# Fitting a nanobody to a DUF484 family protein

A binder approaching this site on a DUF484 family protein from Psychromonas meets mainly beta strands and their neighboring loops. Hydrophobic and aromatic side chains lie among polar groups and exposed backbone, so the binder has to cover greasy surface without leaving buried polar atoms short of partners. All structures and binding outcomes here are predictions from modeled complexes, not measurements.

Target sequence: MKQNIETLLTLVAEANDGFTQTHLNLSTVVGLLEKNLQGSNAVTVDNLQKEKRLMFIILNAHPDMVGIGVGKTGTDDFDFIAQYPLLALSAKLILTLMTEHLLN

Starting nanobody: QVQLVESGGGLVQAGGSLRLSCAASGFLTRNSVTHWYRQAPGKEREWVAAISSKGGNTHYADSVKGRFTISRDNAKNTVYLQMNSLKPEDTAVYYCNVWDWLDPDVADEYWGQGTQVTVSA

Co-folded model of the target and the binder:
């Protein structure tokens, strides 16, 4: 559970390293939202220039699954886009999602 | 309450094709995802593929990439798994699994009863 969110954070950070190498003029920030009392934890990636956020959410009750949403940086907005098992995620897939959802 | 019914399983020769269907009854939000899982005798349940209700966000397990295609018909509230170039290793009970995300902290989960796929050598 805590290990799963740490694994997810590692994958997102790795994807972010690839993203920033490809988009040198963008500033992205990877963060962790620990909302255990609200039933989930999330890893976030924010494009500061576009004010866009990807959220990778692990529900406490279902720690092997990752929900993925897009929203505006600094808000609780959540527009759901996908869900995958943690074991099916990779930095490459996360980088693809960042390219599709954080550039515009 | 949502109920899921899988269909389309059966016996097929290696190299053949089958199309599975997962029909949902009840109301799902735009924030839902349909997964296919499979379970062979004596093995753990294995994730196969996913598609979001919005479409276009598909992903596959490495063991089925290029052979299986997940799709949906929103008018019929049905998700399909087209399975081509079937191998004996694909033999399993296939399960439809749907998640409906109400917000970042809450999702409802539903399972179908499964449909048997048997691939003979």
């Amino acid at each position: 559970m805590k290990q799963n969110i740490e694994t997810l954070l590692t994958l997102v950070a790795e994807a972010n390293d690839g993203f920033t190498q490809t988009h040198l003029n963008l500033s992205t920030v990877v963060g962790l939202l620990e909302k255990n009392l609200q039933g989930s934890n999330a890893v976030t990636v924010d494009n500061l220039q576009k004010e866009k956020r990807l959220m990778f959410i692990i529900l406490n009750a279902h720690p092997d699954m990752v929900g993925i949403g897009v929203g505006k940086t600094g808000t609780d907005d959540f527009d759901f886009i996908a869900q995958y098992p943690l074991l099916a995620l990779s930095a490459k897939l996360i980088l693809t999602l960042m390219t599709e959802h954080l550039l515009n | 309450q949502v109920q899921l019914v899988e269909s389309g399983g059966g016996l097929v020769q290696a190299g053949g094709s089958l199309r599975l269907s997962c029909a949902a009854s009840g109301f799902l939000t735009r924030n839902s995802v349909t997964h296919w899982y499979r379970q062979a005798p004596g093995k753990e349940r294995e994730w196969v593929a996913a598609i979001s209700s919005k479409g276009g966000n598909t992903h596959y397990a490495d063991s089925v990439k290029g052979r299986f295609t997940i799709s949906r018909d929103n008018a019929k509230n049905t998700v399909y798994l087209q399975m081509n170039s079937l191998k004996p290793e694909d033999t399993a009970v296939y399960y439809c699994n749907v998640w409906d995300w109400l917000d970042p902290d809450v999702a409802d989960e539903y399972w179908g009863q499964g449909t048997q796929v048997t691939v003979s050598a």

Numbering runs sequentially along each chain and follows no antibody scheme. Every swap is made in the binder, on the best design so far, called the reference. The binder's three variable loops are CDR1, CDR2 and CDR3.

## 1. Isoleucine in place of Trp99

This CDR3 variant is predicted to engage the target far less strongly than the reference, the starting design. Tryptophan lies against the target's His62, Met65 and Gln83, while isoleucine yields no reliable model of the complex. A short, branched side chain probably cannot cover that patch as a flat ring does.

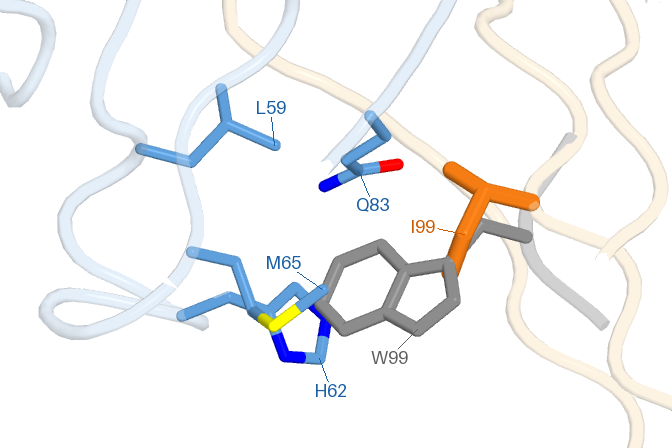
Isoleucine (orange) in place of Trp99 (gray), with target residues Leu59, His62, Met65 and Gln83 in blue. Here and below, any dashes link polar atoms that lie close in one sampled model; only those that persist from model to model count as bonds in the text.

## 2. Leucine in place of Asn31

Predicted affinity decreases sharply with this CDR1 swap. Asparagine rests against the target's Phe80, which might seem a natural partner for leucine, yet the variant finds no convincing placement. Asparagine's size or polar amide may matter here.

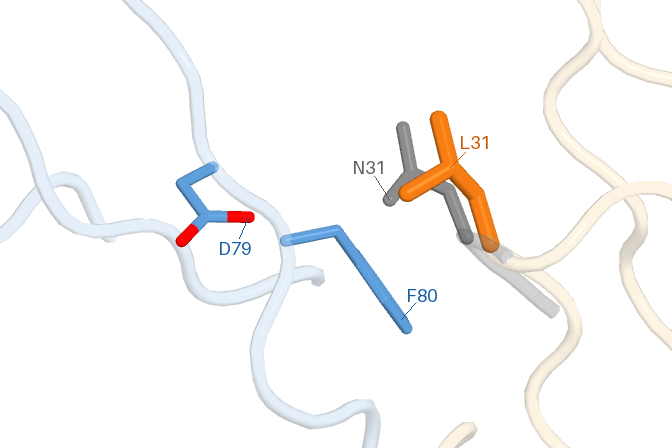
Leucine in place of Asn31, overlaid on the earlier design's pose near target Asp79 and Phe80.

## 3. Leucine in place of Pro104

This CDR3 swap makes modeled binding stronger. Proline touches the target's Phe78, and its backbone hydrogen-bonds to target Ser40. Leucine keeps both and reaches target Leu37, Met55 and Asp76, apparently filling a mostly hydrophobic recess. Although the binder's Asp105 loses its salt bridge to target Lys35, Leu104 is carried forward.

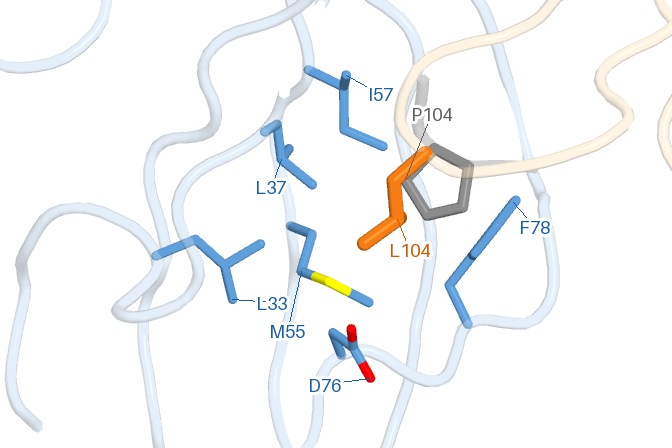
Leucine in place of Pro104, with target Leu37, Met55, Asp76 and Phe78.

## 4. Aspartate in place of Val106

The variant is expected to engage the target less strongly than the reference. Both side chains at this CDR3 position only graze the target's Leu59, which offers a carboxylate no partner. Hydrogen bonds also shift: the binder's Trp101 and Asp105 gain some, while its His35 and Lys54 lose theirs. The unpaired charge may be the cost, and valine stays.

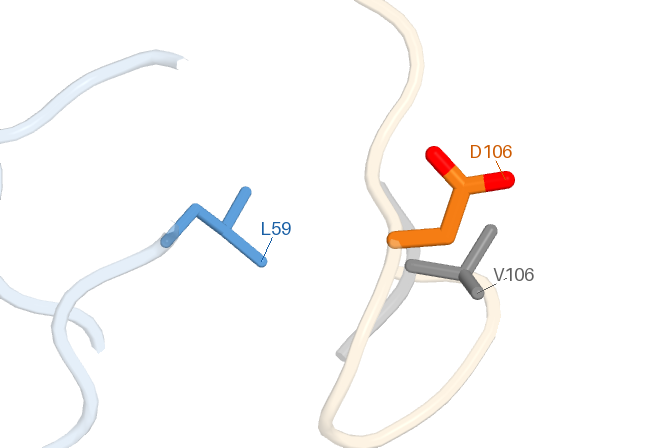
Aspartate in place of Val106, near target Leu59.

## 5. Methionine in place of His59

Computed affinity is roughly maintained after this CDR2 swap. Histidine contacts the target's Tyr84, Ala88 and Leu93 and hydrogen-bonds to the Ala88 backbone. Methionine keeps the packing without the bond, suggesting that the bond is dispensable. With no clear gain, the reference is unchanged.

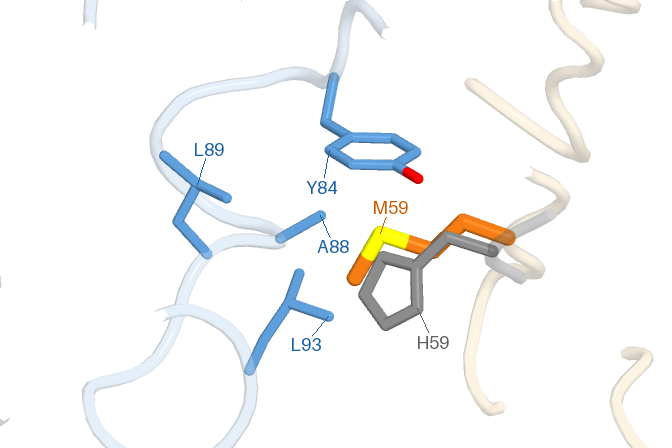
Methionine in place of His59, with target Tyr84, Ala88, Leu89 and Leu93.

## 6. Isoleucine in place of Asn31

This swap makes predicted binding much weaker. In the current reference, asparagine both touches the target's Phe80 and hydrogen-bonds to its backbone. Isoleucine's side chain cannot make that bond and, like leucine, gives no dependable pose. The bond is absent from the starting model, however, so it may be only part of the explanation.

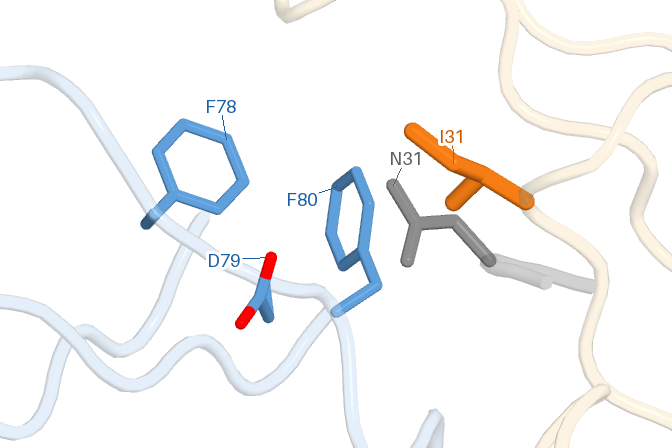
Isoleucine in place of Asn31, with target Phe78, Asp79 and Phe80.

## 7. Tryptophan in place of His59

The variant is modeled as engaging the target far less strongly than the reference. Tryptophan retains target Tyr84 but leaves Ala88 and Leu93 for Ile81 and Ala82. The binder's framework Trp47 also loses target Ala88, and its Ala50 loses Tyr84. Since methionine is tolerated without histidine's hydrogen bond, the rigid bulk of the indole is the likelier problem.

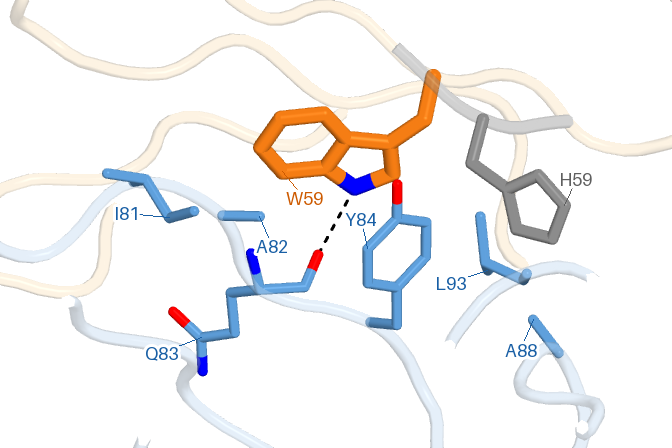
Tryptophan in place of His59, with target Ile81, Ala82, Tyr84, Ala88 and Leu93.

## 8. Tyrosine in place of Leu104

Expected affinity decreases relative to the reference. Tyrosine keeps the target's Leu37 and Phe78 and the backbone bond to Ser40, but gives up Met55 and Asp76. The recess seems to suit a compact aliphatic group better than a long, flat ring, so leucine remains.

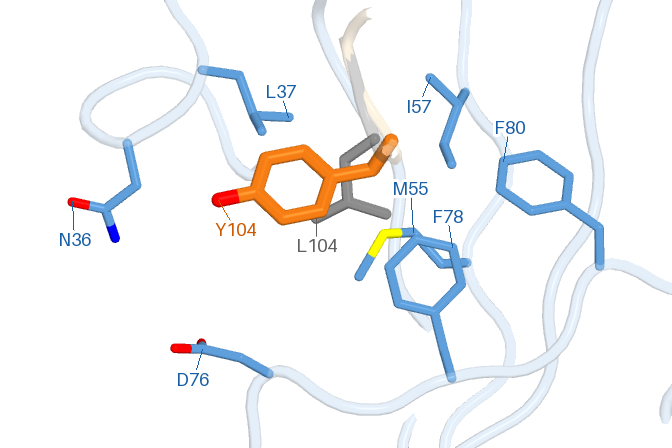
Tyrosine in place of Leu104, with target Leu37, Met55, Asp76 and Phe78.

## 9. Arginine in place of Ser32, lysine in place of Asp103 and glutamine in place of Glu109

Together these swaps make computed binding much weaker. In CDR1, Ser32 has no consistent target contact, and in CDR3, Asp103 and Glu109 only brush target Phe78 and His62, respectively. The variant has no trustworthy pose, which such light contacts do not explain. Every swap shifts the charge in the positive direction, but none can be blamed individually.

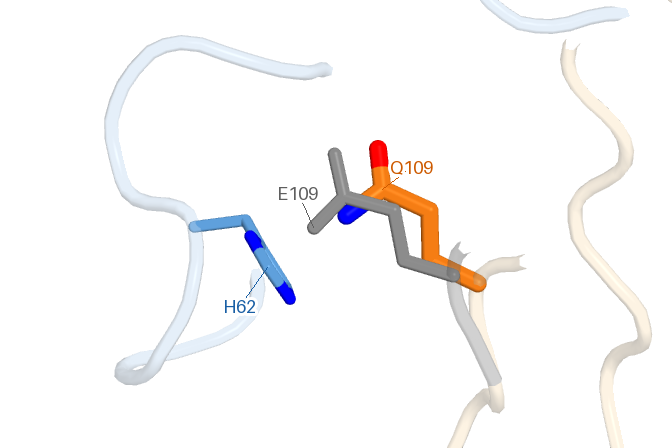
Glutamine in place of Glu109, near target His62.

## 10. Phenylalanine in place of Val33

This CDR1 variant is predicted to engage the target more strongly than the reference. Valine touches the target's Phe80 and Gln83, while phenylalanine spans the whole stretch, adding Ile81 and Ala82. The broad ring plausibly covers strand surface that valine leaves open. The binder's Ser52 loses a hydrogen bond and its Asn57 gains one, to target Tyr84. Phe33 joins Leu104 in the reference.

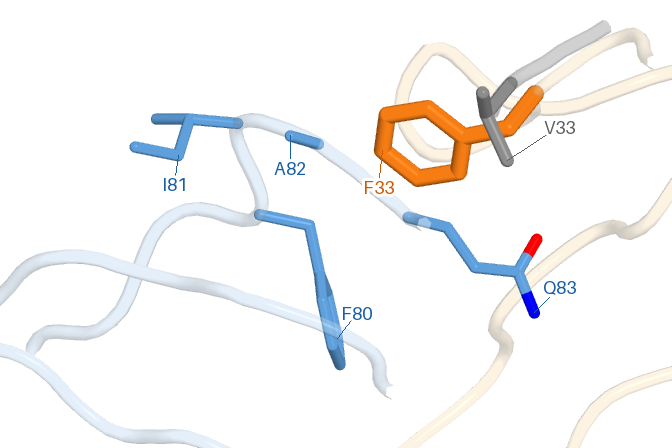
Phenylalanine in place of Val33, with target Phe80, Ile81, Ala82 and Gln83.

## 11. Methionine in place of Ala107

Modeled affinity decreases with this CDR3 swap. Alanine barely reaches the target's Leu59, whereas methionine sits against both Leu59 and His62. Meanwhile the binder's Trp101 loses its packing with target Gln83, and its Leu104 loses target Met55 and the bond to Ser40. The larger side chain appears to displace the rest of the loop, and alanine is kept.

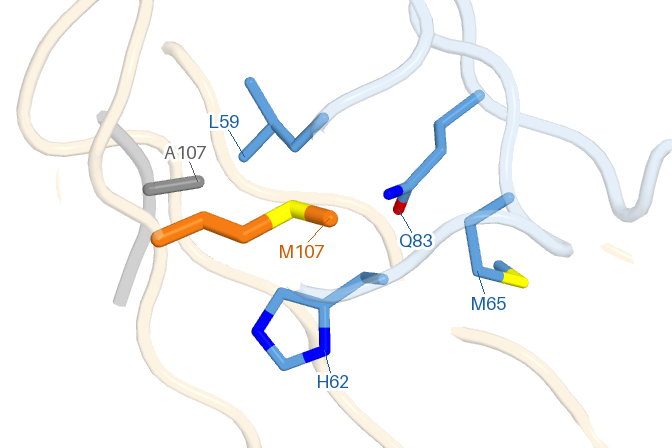
Methionine in place of Ala107, with target Leu59, His62, Met65 and Gln83.

## 12. Arginine in place of Ala50

This CDR2 swap makes predicted binding much weaker. Alanine's methyl group meets the target's Tyr84, and with arginine no credible complex emerges. There is probably too little room for a long, charged side chain.

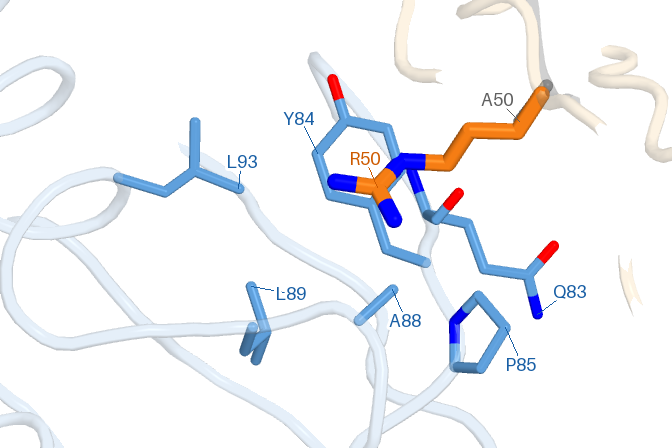
Arginine in place of Ala50, overlaid on the earlier design's pose near target Gln83, Tyr84, Pro85 and Ala88.

## 13. Glutamine in place of Arg30, leucine in place of Asn31 and lysine in place of Thr58

The variant is expected to engage the target far less strongly than the reference. Arg30 in CDR1 forms a salt bridge with target Asp79, Asn31 touches target Phe80, and Thr58 in CDR2 skims target Tyr84. None of the replacements holds a steady contact, and the binder's Lys54 also loses its salt bridge to Asp79. Leu31 alone is damaging in step 2 and could account for this, leaving the other swaps unjudged.

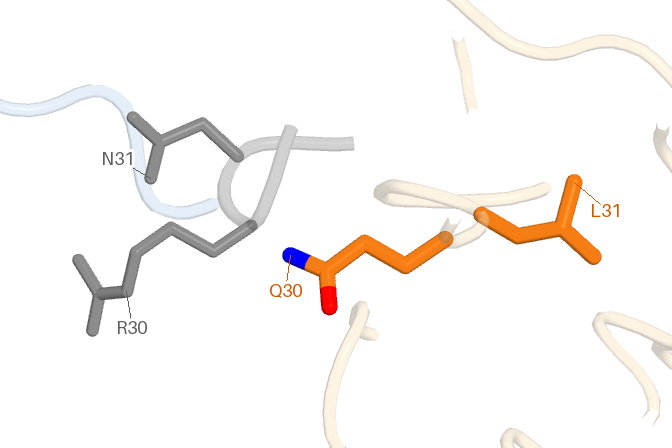
Glutamine in place of Arg30 and leucine in place of Asn31, with the old binder overlaid on the new pose and no target residue close enough to draw.

## 14. Leucine in place of Ala50

Computed affinity decreases steeply. Leucine still touches the target's Tyr84, but the binder's Trp47 loses target Ala88, and its Asn57 and His59 lose their hydrogen bonds to Tyr84 and Ala88. Taken with the arginine result, this suggests that added bulk here pries the surfaces apart, charged or not.

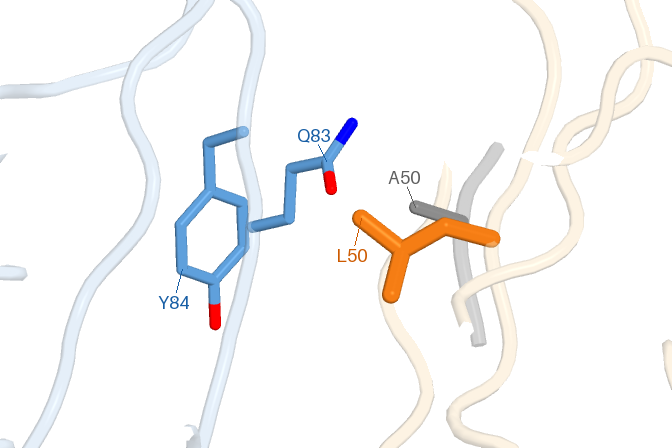
Leucine in place of Ala50, with target Gln83 and Tyr84.

## 15. Methionine in place of His59, phenylalanine in place of Trp99 and glutamate in place of Asp105

Together these swaps make modeled binding stronger. The binder's Met59 keeps target Tyr84 but trades Ala88 and Leu93 for Ala82 and Gln83. Phe99 preserves tryptophan's contacts with target His62, Met65 and Gln83 and adds target Leu59. In CDR3, Glu105 keeps aspartate's contact with target Gly39 and its bond to the Gln38 backbone, adding contact with Leu37 and a bond to the Gly39 backbone.

A ring retained at position 99 and a longer reach at 105 may both help. Methionine alone is neutral in an earlier reference, and no swap can be singled out for credit. All three are carried forward.

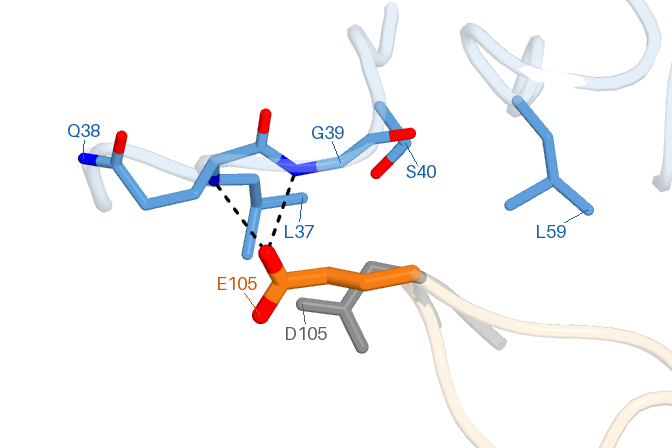
Glutamate in place of Asp105, with target Leu37, Gln38, Gly39 and Ser40.

## 16. Isoleucine in place of Leu104

The variant is predicted to engage the target about as strongly as the reference. Leucine now lies against the target's Phe78 and Phe80. Isoleucine keeps Phe78 and the backbone bond to Ser40 while exchanging Phe80 for Leu37 and Ile57. Either aliphatic shape seems to fit, and leucine stays.

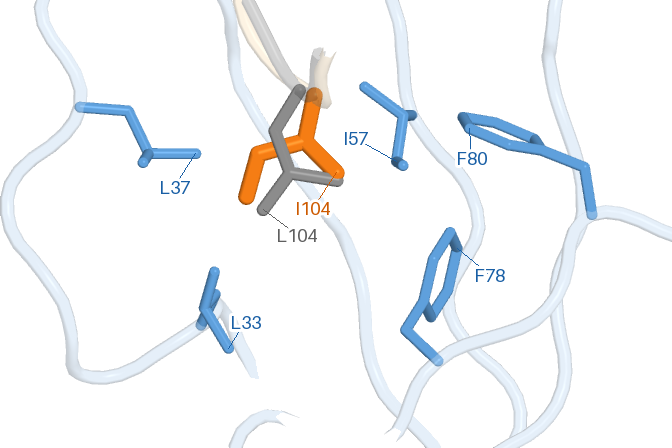
Isoleucine in place of Leu104, with target Leu37, Ile57, Phe78 and Phe80.

## 17. Leucine in place of Ala107

Expected affinity decreases greatly. Where alanine only grazes the target's Leu59 and His62, leucine presses against both and gains a backbone hydrogen bond to His62. But the binder's Phe99 loses target Leu59, and its Trp101 loses both packing and hydrogen bonding with target Gln83. As with methionine, the new contacts seem to cost more valuable ones, so alanine remains.

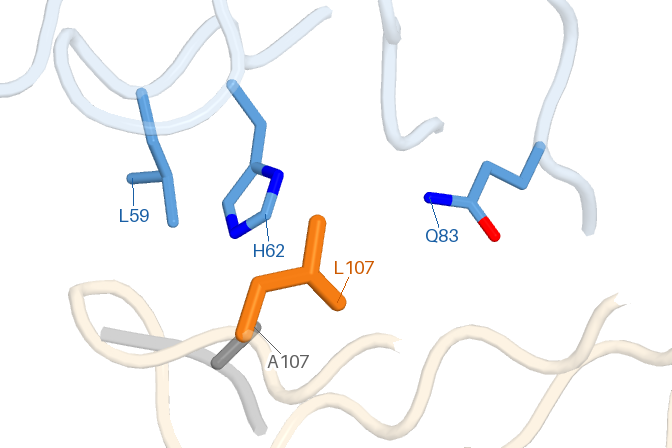
Leucine in place of Ala107, with target Leu59, His62 and Gln83.

## The final design

The best design is the one from step 15, carrying Phe33, Met59, Phe99, Leu104 and Glu105. It is predicted to bind far more strongly than the starting nanobody, and its interface is modeled with confidence.

Final sequence: QVQLVESGGGLVQAGGSLRLSCAASGFLTRNSFTHWYRQAPGKEREWVAAISSKGGNTMYADSVKGRFTISRDNAKNTVYLQMNSLKPEDTAVYYCNVFDWLDLEVADEYWGQGTQVTVSA

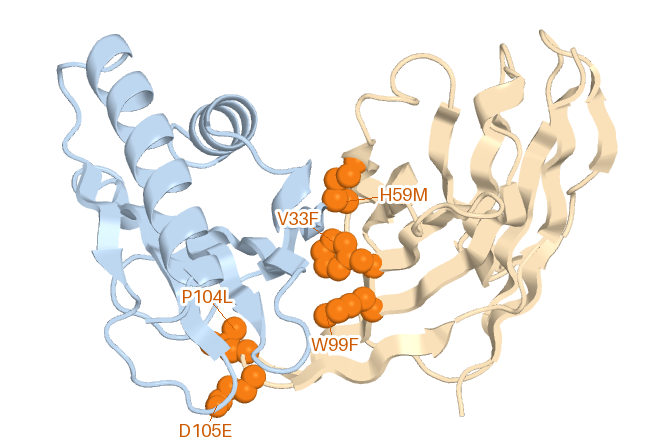
The final complex, with the target pale blue, the binder pale orange and the side chains that differ from the start as orange spheres.

## What this target wants from a binder

The predictions favor aromatic coverage of the target's strands. Phenylalanine at binder position 33 spans target Phe80 to Gln83, and a ring at 99 covers target His62, Met65 and Gln83. The binder's Trp101 lies over target Ile57, Leu59, Gly67, Phe80 and Gln83, and its Trp47 meets target Tyr84, Pro85 and Ala88, though neither is tested by a swap. Binder position 104, beside target Phe78, does best with leucine or isoleucine, and 59 accepts histidine or methionine.

Around this core, the models favor keeping the binder's Asn31 by target Phe80 and an acidic side chain at 105 by the backbone of target Gln38 and Gly39. They also retain the salt bridge from binder Arg30 to target Asp79, whose separate value is unknown.

In the binder, the predictions argue against enlarging Ala50 or Ala107, against branched hydrophobic side chains at 31, and against tryptophan at 59, isoleucine at 99, tyrosine at 104 and aspartate at 106. They favor added bulk where it covers open target surface and leaves the neighboring side chains well seated.